# Nanobody changes at the surface of a DUF433 domain-containing protein

Target, a DUF433 domain-containing protein from Chloroflexota: MIPAAPTITIPLHTDEEGVIRVGKSRVRLEQIIHAYYLGETPEGIVDSFPSLTTSDVYAVVAYYLANRQAVDAYVRQRDEQVEQIIHEMQSNLTPEARDLRTRLRAYKDDQKKHQ

Starting nanobody, numbered sequentially along the chain: QVQLVESGGGSVQAGGSLRLSCAASGNTDTVFNYGWFRQGPGKEREGVASINTVLGVTYYTDSVKGRFTISQDNAKNTIYLQMNSLKPEDTAMYFCAGLRRPRPKALPVEHYQYWGRGTQVTVSS

Computed backbone of the complex, before any changes:
């Protein structure tokens, strides 16, 4: 029976670690928001995250557009947490390991520019 | 800094209703969970209800399901607990709490970072 006011369920949930994830995947909400903010269409996002359906991505984008303030605050906090972890890892690396990681990061950035 | 101030407590007969309010102030836009807790005389503080501010998901301890409703008014930075069909065993000091991390089923006391001073609820038989 079709309800009088049809609804869809937004495919977002919070795991035990406090990470908000999409659908039945390990994709994090901030990954979708970052891609969308950088100008990717929902179709392009699905191409980048093949474990997601088109419906998942459109629903997440729609939720974001309706809840920008709360989602932006969450994404910002997530980005800060990740940056803190990277900083601590860099502080604990040997000079050789730190240099390798820097070169690999630069290689990946250069690879994106040639695409 | 987050400050939480509860209000709306009082005395009521069994079967009655009360609505508690929790006014949140300070850096509240990064508080991702709010909860209501209660502590009876000589008992440990226990979680009653929680709400995730990012997804709007609520969770309740079994003894209050169907009777209590947690809600949030983002425009006023206020969290409510509507308590219906009150029983004498609901008598306790009720506390509002906040957490800067979203969590599912966020009822354990040890998860929460910010606490109000509490408001007394007394239900007479």

All structures and binding effects here are computed predictions that only experiments could confirm.

## 1. V57E

The predicted verdict on V57E was improved binding over the starting design. V57, in the binder's CDR2 loop, had made no lasting contact, whereas glutamate hydrogen-bonded to both the side chain and backbone of T14, on a target strand. A carboxylate can accept bonds from a hydroxyl and a backbone amide, which probably explains the gain. This variant became the template, the best design so far and the basis for further changes.

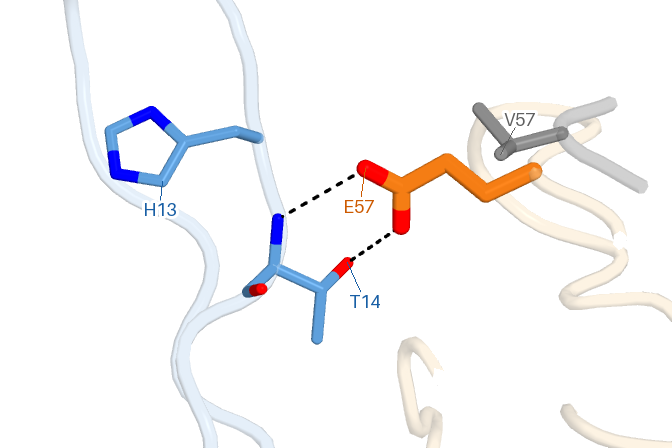
V57E beside target H13 and T14, with the old side chain gray, the new one orange and target residues blue. Here and below, any dashes link polar atoms that lie close in one sampled model; a bond that most other predictions lack is treated as absent in the text.

## 2. D29Q+V54L+R103Y

By the model's reckoning, D29Q+V54L+R103Y bound far more weakly than the template. Binder D29 had formed a salt bridge with target R76, and binder R103 a hydrogen bond to the backbone of target E16. In CDR2, V54 had rested against target I20 and Y74, its backbone bonded to Y63. The variant could not be placed reliably, so lost charges and crowding by leucine both remained possible causes.

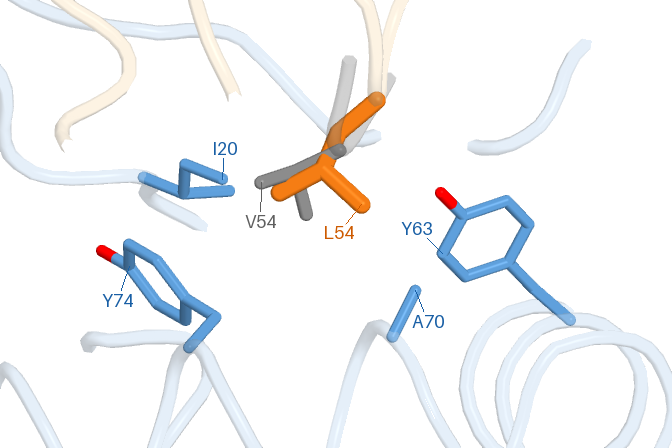
V54L with target I20, Y63, A70 and Y74.

## 3. F32L+P102L+H111E

Carrying F32L+P102L+H111E, the binder was predicted to hold the target more strongly than the template did. In CDR3, P102 had met only target Y74, while leucine also reached T14 and I20. In CDR1, L32 kept phenylalanine's contacts with target Y74 and Q77 but gave up A73. Position 111 had no persistent contact either way.

Elsewhere, binder V54 gained target V71 and binder P104 lost target T14. Fuller nonpolar packing around I20 and Y74 is a plausible explanation, though no change was isolated. All three entered the template.

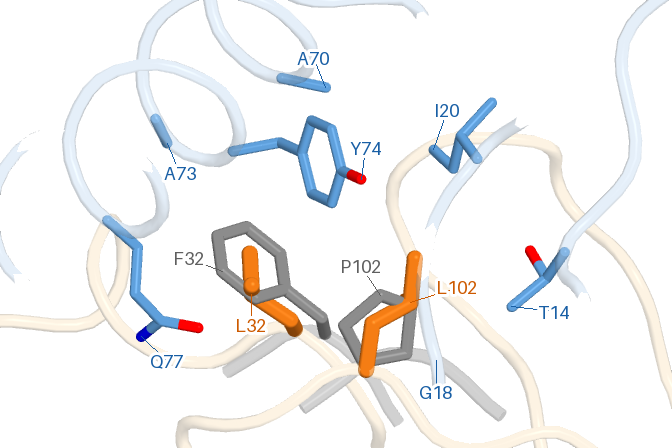
P102L and F32L with target T14, I20, A73, Y74 and Q77.

## 4. D29S+L55T+R101T

With D29S+L55T+R101T, computed binding came out far weaker than for the template, and no dependable binding arrangement emerged. Binder D29 and R101 had only grazed the target, but L55 in CDR2 had nestled against target L12, H13, I20 and Y63. A shorter, more polar threonine would probably fill that site poorly, although the other changes may have contributed.

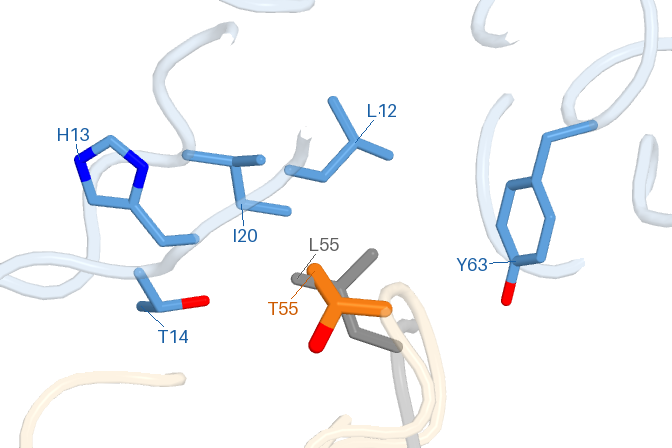
L55T with target L12, H13, T14, I20 and Y63.

## 5. V54I+E57S+L102P

For V54I+E57S+L102P, the predicted verdict was much worse binding. The model found no convincing placement. The changes enlarged the binder's valine beside target I20, V71 and Y74, removed the carboxylate bonded to T14, and restored a proline that had covered less surface than leucine. Any of these could have mattered.

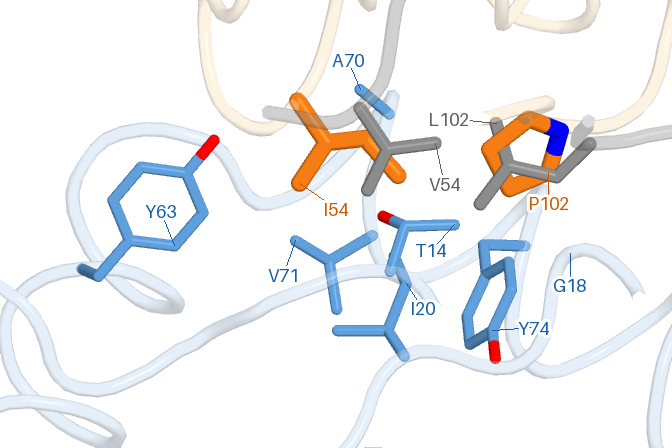
V54I and L102P with target T14, I20, Y63, V71 and Y74.

## 6. L32M+T53M+L102Q

The model rated L32M+T53M+L102Q about as good a binder as the template. Binder M32 retained target Y74 and Q77 and added A73, while M53 brushed A70 just as threonine had. Binder Q102 kept leucine's partners, T14, I20 and Y74, added G18 and hydrogen-bonded to T14.

However, binder N52 lost its own bond to target T14, and V54 lost V71. Gains and losses may have cancelled, and the template was kept.

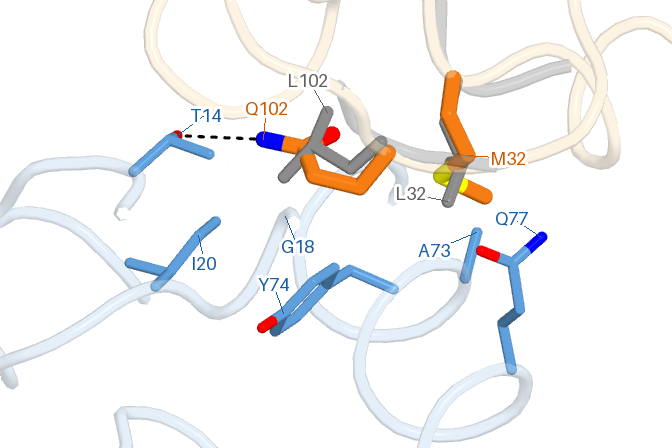
L102Q and L32M with target T14, G18, I20, A73, Y74 and Q77.

## 7. E57W

Carrying E57W, the binder had a far weaker predicted interaction than the template. Tryptophan cannot accept hydrogen bonds from target T14 as glutamate had, and its large ring may have been hard to fit beside the strand. The modelled complex was too uncertain to show whether it clashed.

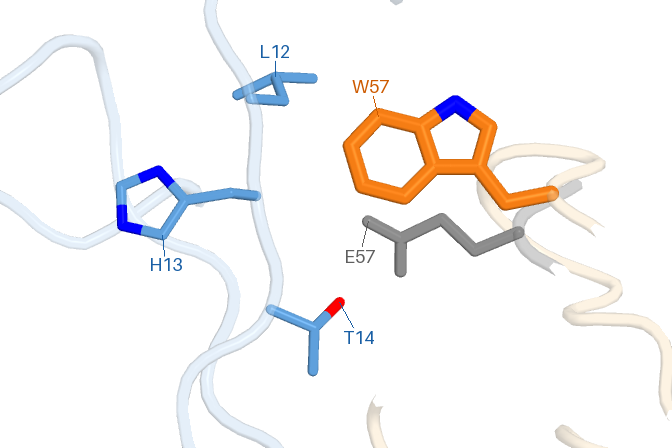
E57W with target L12, H13 and T14.

## 8. N52S+T53F+R100T

With N52S+T53F+R100T, predicted binding fell far below the template's. Shortening N52 in CDR2 to serine removed its hydrogen bond to target T14. Binder F53 still only skimmed target A70, and T100 in CDR3 preserved the backbone bond to target Q77, which needs no particular side chain.

Binder V54 lost target V71 and Y74, despite new contacts from binder T30 to Q77 and P104 to T14. CDR2 may have sat less snugly. The N52 bond alone is an incomplete explanation, since trial 6 lost it with no net cost.

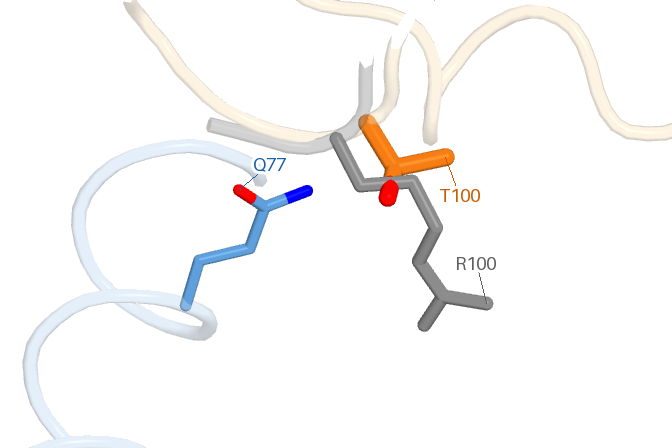
R100T with target Q77.

## 9. T53V+P104K

The computed verdict on T53V+P104K was improved binding. In CDR3, P104 had lain against target D15 and E16. Lysine kept the D15 contact and formed a salt bridge with E16, in a target loop. Binder V53, like threonine, only just reached target A70. A positive charge beside two acidic residues is the likelier source of the gain, but the changes were not tested separately. Both joined the template.

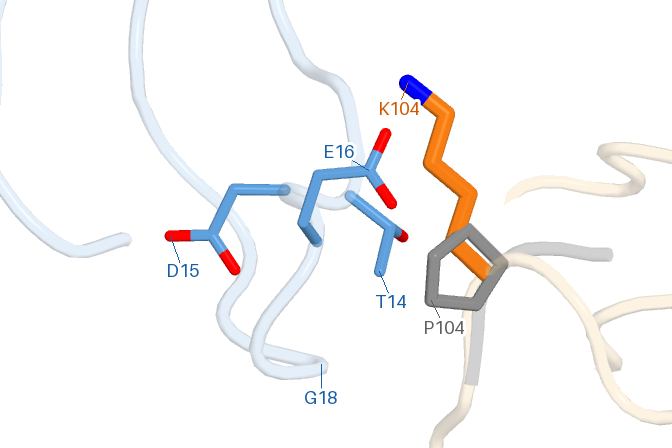
P104K with target T14, D15, E16 and G18.

## 10. Q113D

By the model's estimate, Q113D bound about as well as the template. Neither side chain at this CDR3 position made sustained contact with the target, so the added charge apparently had little to act on. The change was not kept.

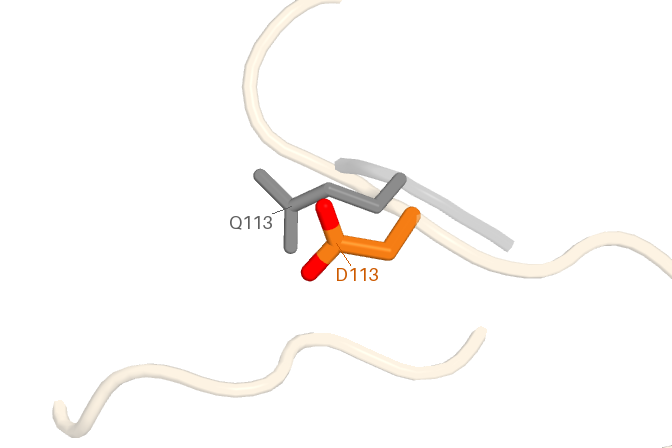
Q113D, with no target residue close enough to draw.

## 11. R100Y+R101Y+L102F

Carrying R100Y+R101Y+L102F, the binder was expected to interact far more weakly than the template. Binder R100 had bonded through its backbone to target Q77, R101 had grazed that residue, and L102 had fitted against T14, I20 and Y74. Three consecutive aromatic rings may have crowded the site or reshaped CDR3, but no reliable structure was available to tell.

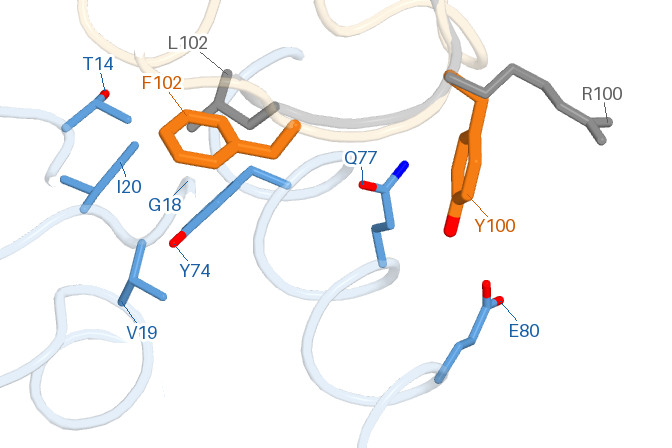
L102F and R100Y, laid onto the earlier design's pose, with target T14, I20, Y74, Q77 and E80.

## 12. V54Y

With V54Y, modelled binding came out far weaker than for the template. Tyrosine still touched target Y74 and made a new hydrogen bond to Q77, but it lost I20, V71 and the backbone bond to Y63. Binder L55 also parted from target Y63, and binder R100 lost its bond to Q77. The ring seems to have been too large for valine's niche, disturbing contacts in both CDR2 and CDR3.

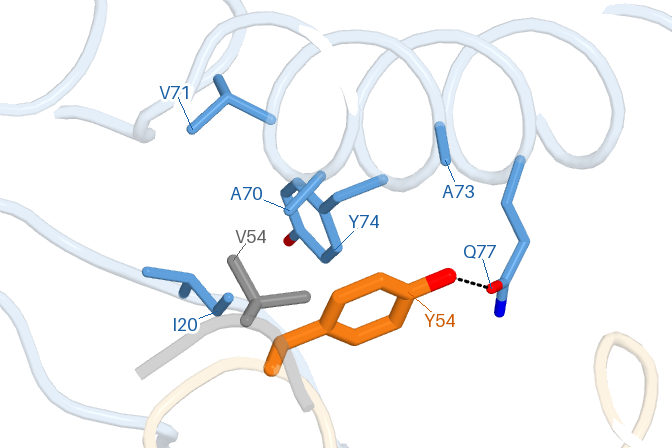
V54Y with target I20, A70, V71, A73, Y74 and Q77.

## 13. L55M

The predicted verdict on L55M was much worse binding. Methionine kept target L12, H13 and I20 but traded Y63 for T14. Binder V54 lost target V71 and E57 lost H13, while L32 gained A73. Both side chains are hydrophobic, so shape probably mattered: branched leucine may bridge the target's strand and the helix bearing Y63 better than flexible, unbranched methionine.

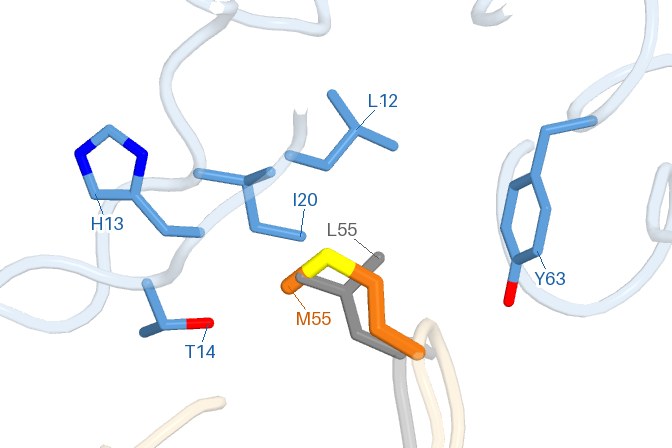
L55M with target L12, H13, T14, I20 and Y63.

## 14. V54Y+E57L

In the model's judgment, V54Y+E57L was a far weaker binder than the template, with no trustworthy placement on the target. Tyrosine at binder position 54 had already been costly alone. Leucine at 57 also removed the group that bonded to target T14, though its share of the loss could not be separated.

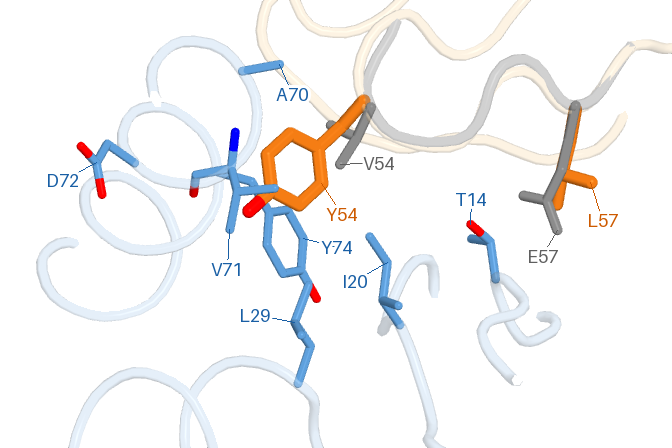
V54Y and E57L, laid onto the earlier design's pose, with target T14, I20, A70, V71 and Y74.

## 15. L102I

Carrying L102I, the binder formed a weaker predicted interaction than the template. Isoleucine held target T14 and Y74 and gained G18 but lost I20. As in trial 13, binder V54 and E57 lost target V71 and H13, and L32 gained A73. Branching nearer the backbone may have kept isoleucine from I20, which both leucine and glutamine had reached and proline had not.

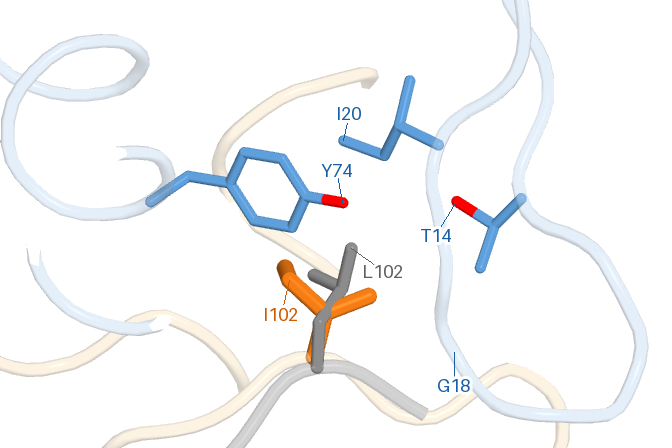
L102I with target T14, G18, I20 and Y74.

## 16. E57G

With E57G, computed binding was weaker than for the template. Glutamate had leaned against target H13 and T14 as well as bonding to T14, and glycine retained none of this. Because glycine adds no bulk, the result suggests that glutamate contributed through its own contacts, although greater loop flexibility could also have played a part.

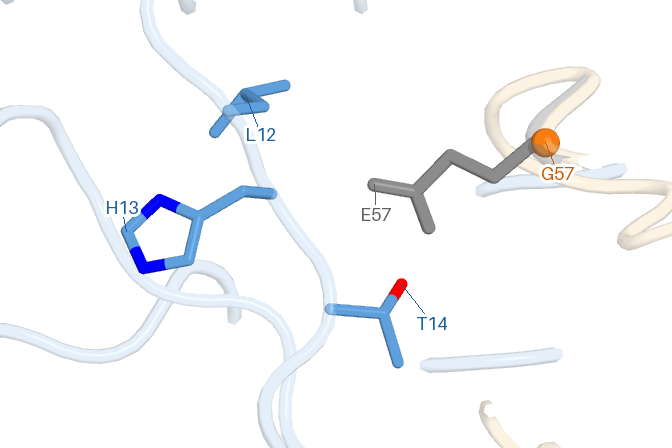
E57G with target L12, H13 and T14.

## 17. R103L

For R103L, the predicted verdict was worse binding. In this template, neither arginine nor leucine at this CDR3 position touched the target consistently, so the contacts did not explain the decline. Arginine might have supported the loop's shape or offered longer-range attraction to the target's acidic residues.

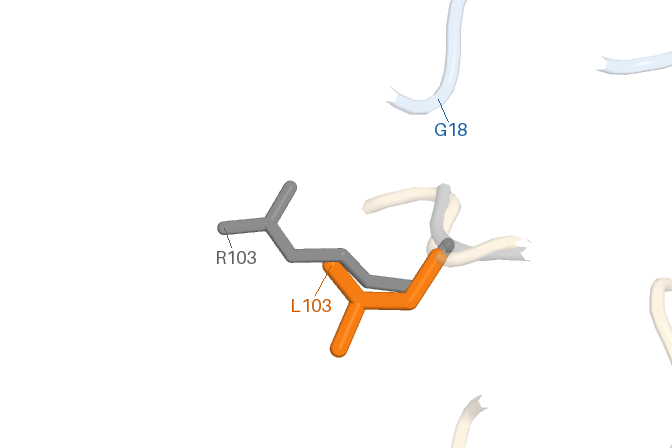
R103L with target G18.

## 18. E57T+R101L

By the model's reckoning, E57T+R101L bound far more weakly than the template. Binder T57, although polar, lost the contacts with target H13 and T14, probably because it was too short. Binder L101 brushed target Q77 as arginine had. The loss at 57 agreed with earlier trials, but removing the charge at 101 may have added to it.

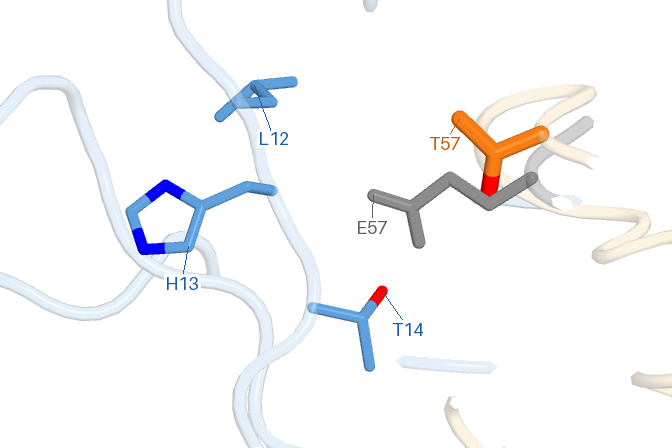
E57T with target L12, H13 and T14.

## What the target wants from a binder

The best design came from trial 9 and carried F32L+T53V+V57E+P102L+P104K+H111E. Its interface was modelled with confidence, and its predicted binding was far better than the starting design's.

Final sequence: QVQLVESGGGSVQAGGSLRLSCAASGNTDTVLNYGWFRQGPGKEREGVASINVVLGETYYTDSVKGRFTISQDNAKNTIYLQMNSLKPEDTAMYFCAGLRRLRKKALPVEEYQYWGRGTQVTVSS

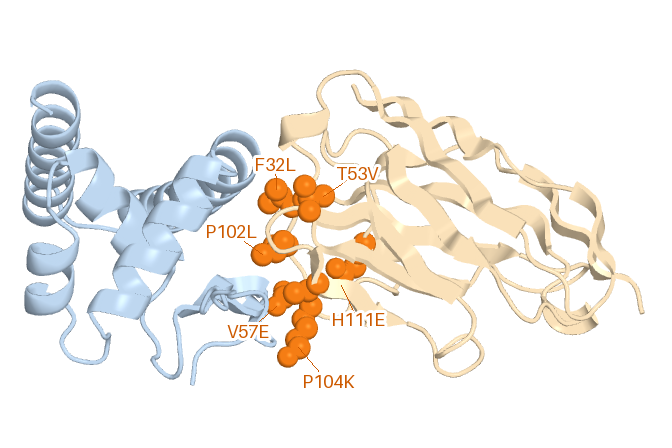
The whole final complex, with the target pale blue, the binder pale orange and side chains that differ from the start as orange spheres.

The predictions favor closely fitted aliphatic side chains around target I20, Y63, V71 and Y74. On the binder, that means a small valine at 54, leucine at 55, and a residue at 102 that reaches I20, with leucine preferred and glutamine tolerated in one combination. Leucine at 32 covers target Y74 and Q77, and methionine may also serve.

Around this core, the predictions favor polar partners of suitable length. The clearest is glutamate at binder position 57, bonding to target T14 alongside binder N52. Lysine at 104 complements target D15 and E16, although its benefit was never isolated, and the backbone at 100 bonds to target Q77.

The predictions argue against enlarging binder position 54, replacing E57, or assuming that similar hydrophobic residues are interchangeable at 55 and 102. They also counsel care with residues that lack lasting contacts: position 113 accepted a change, but replacing R103 weakened modelled binding.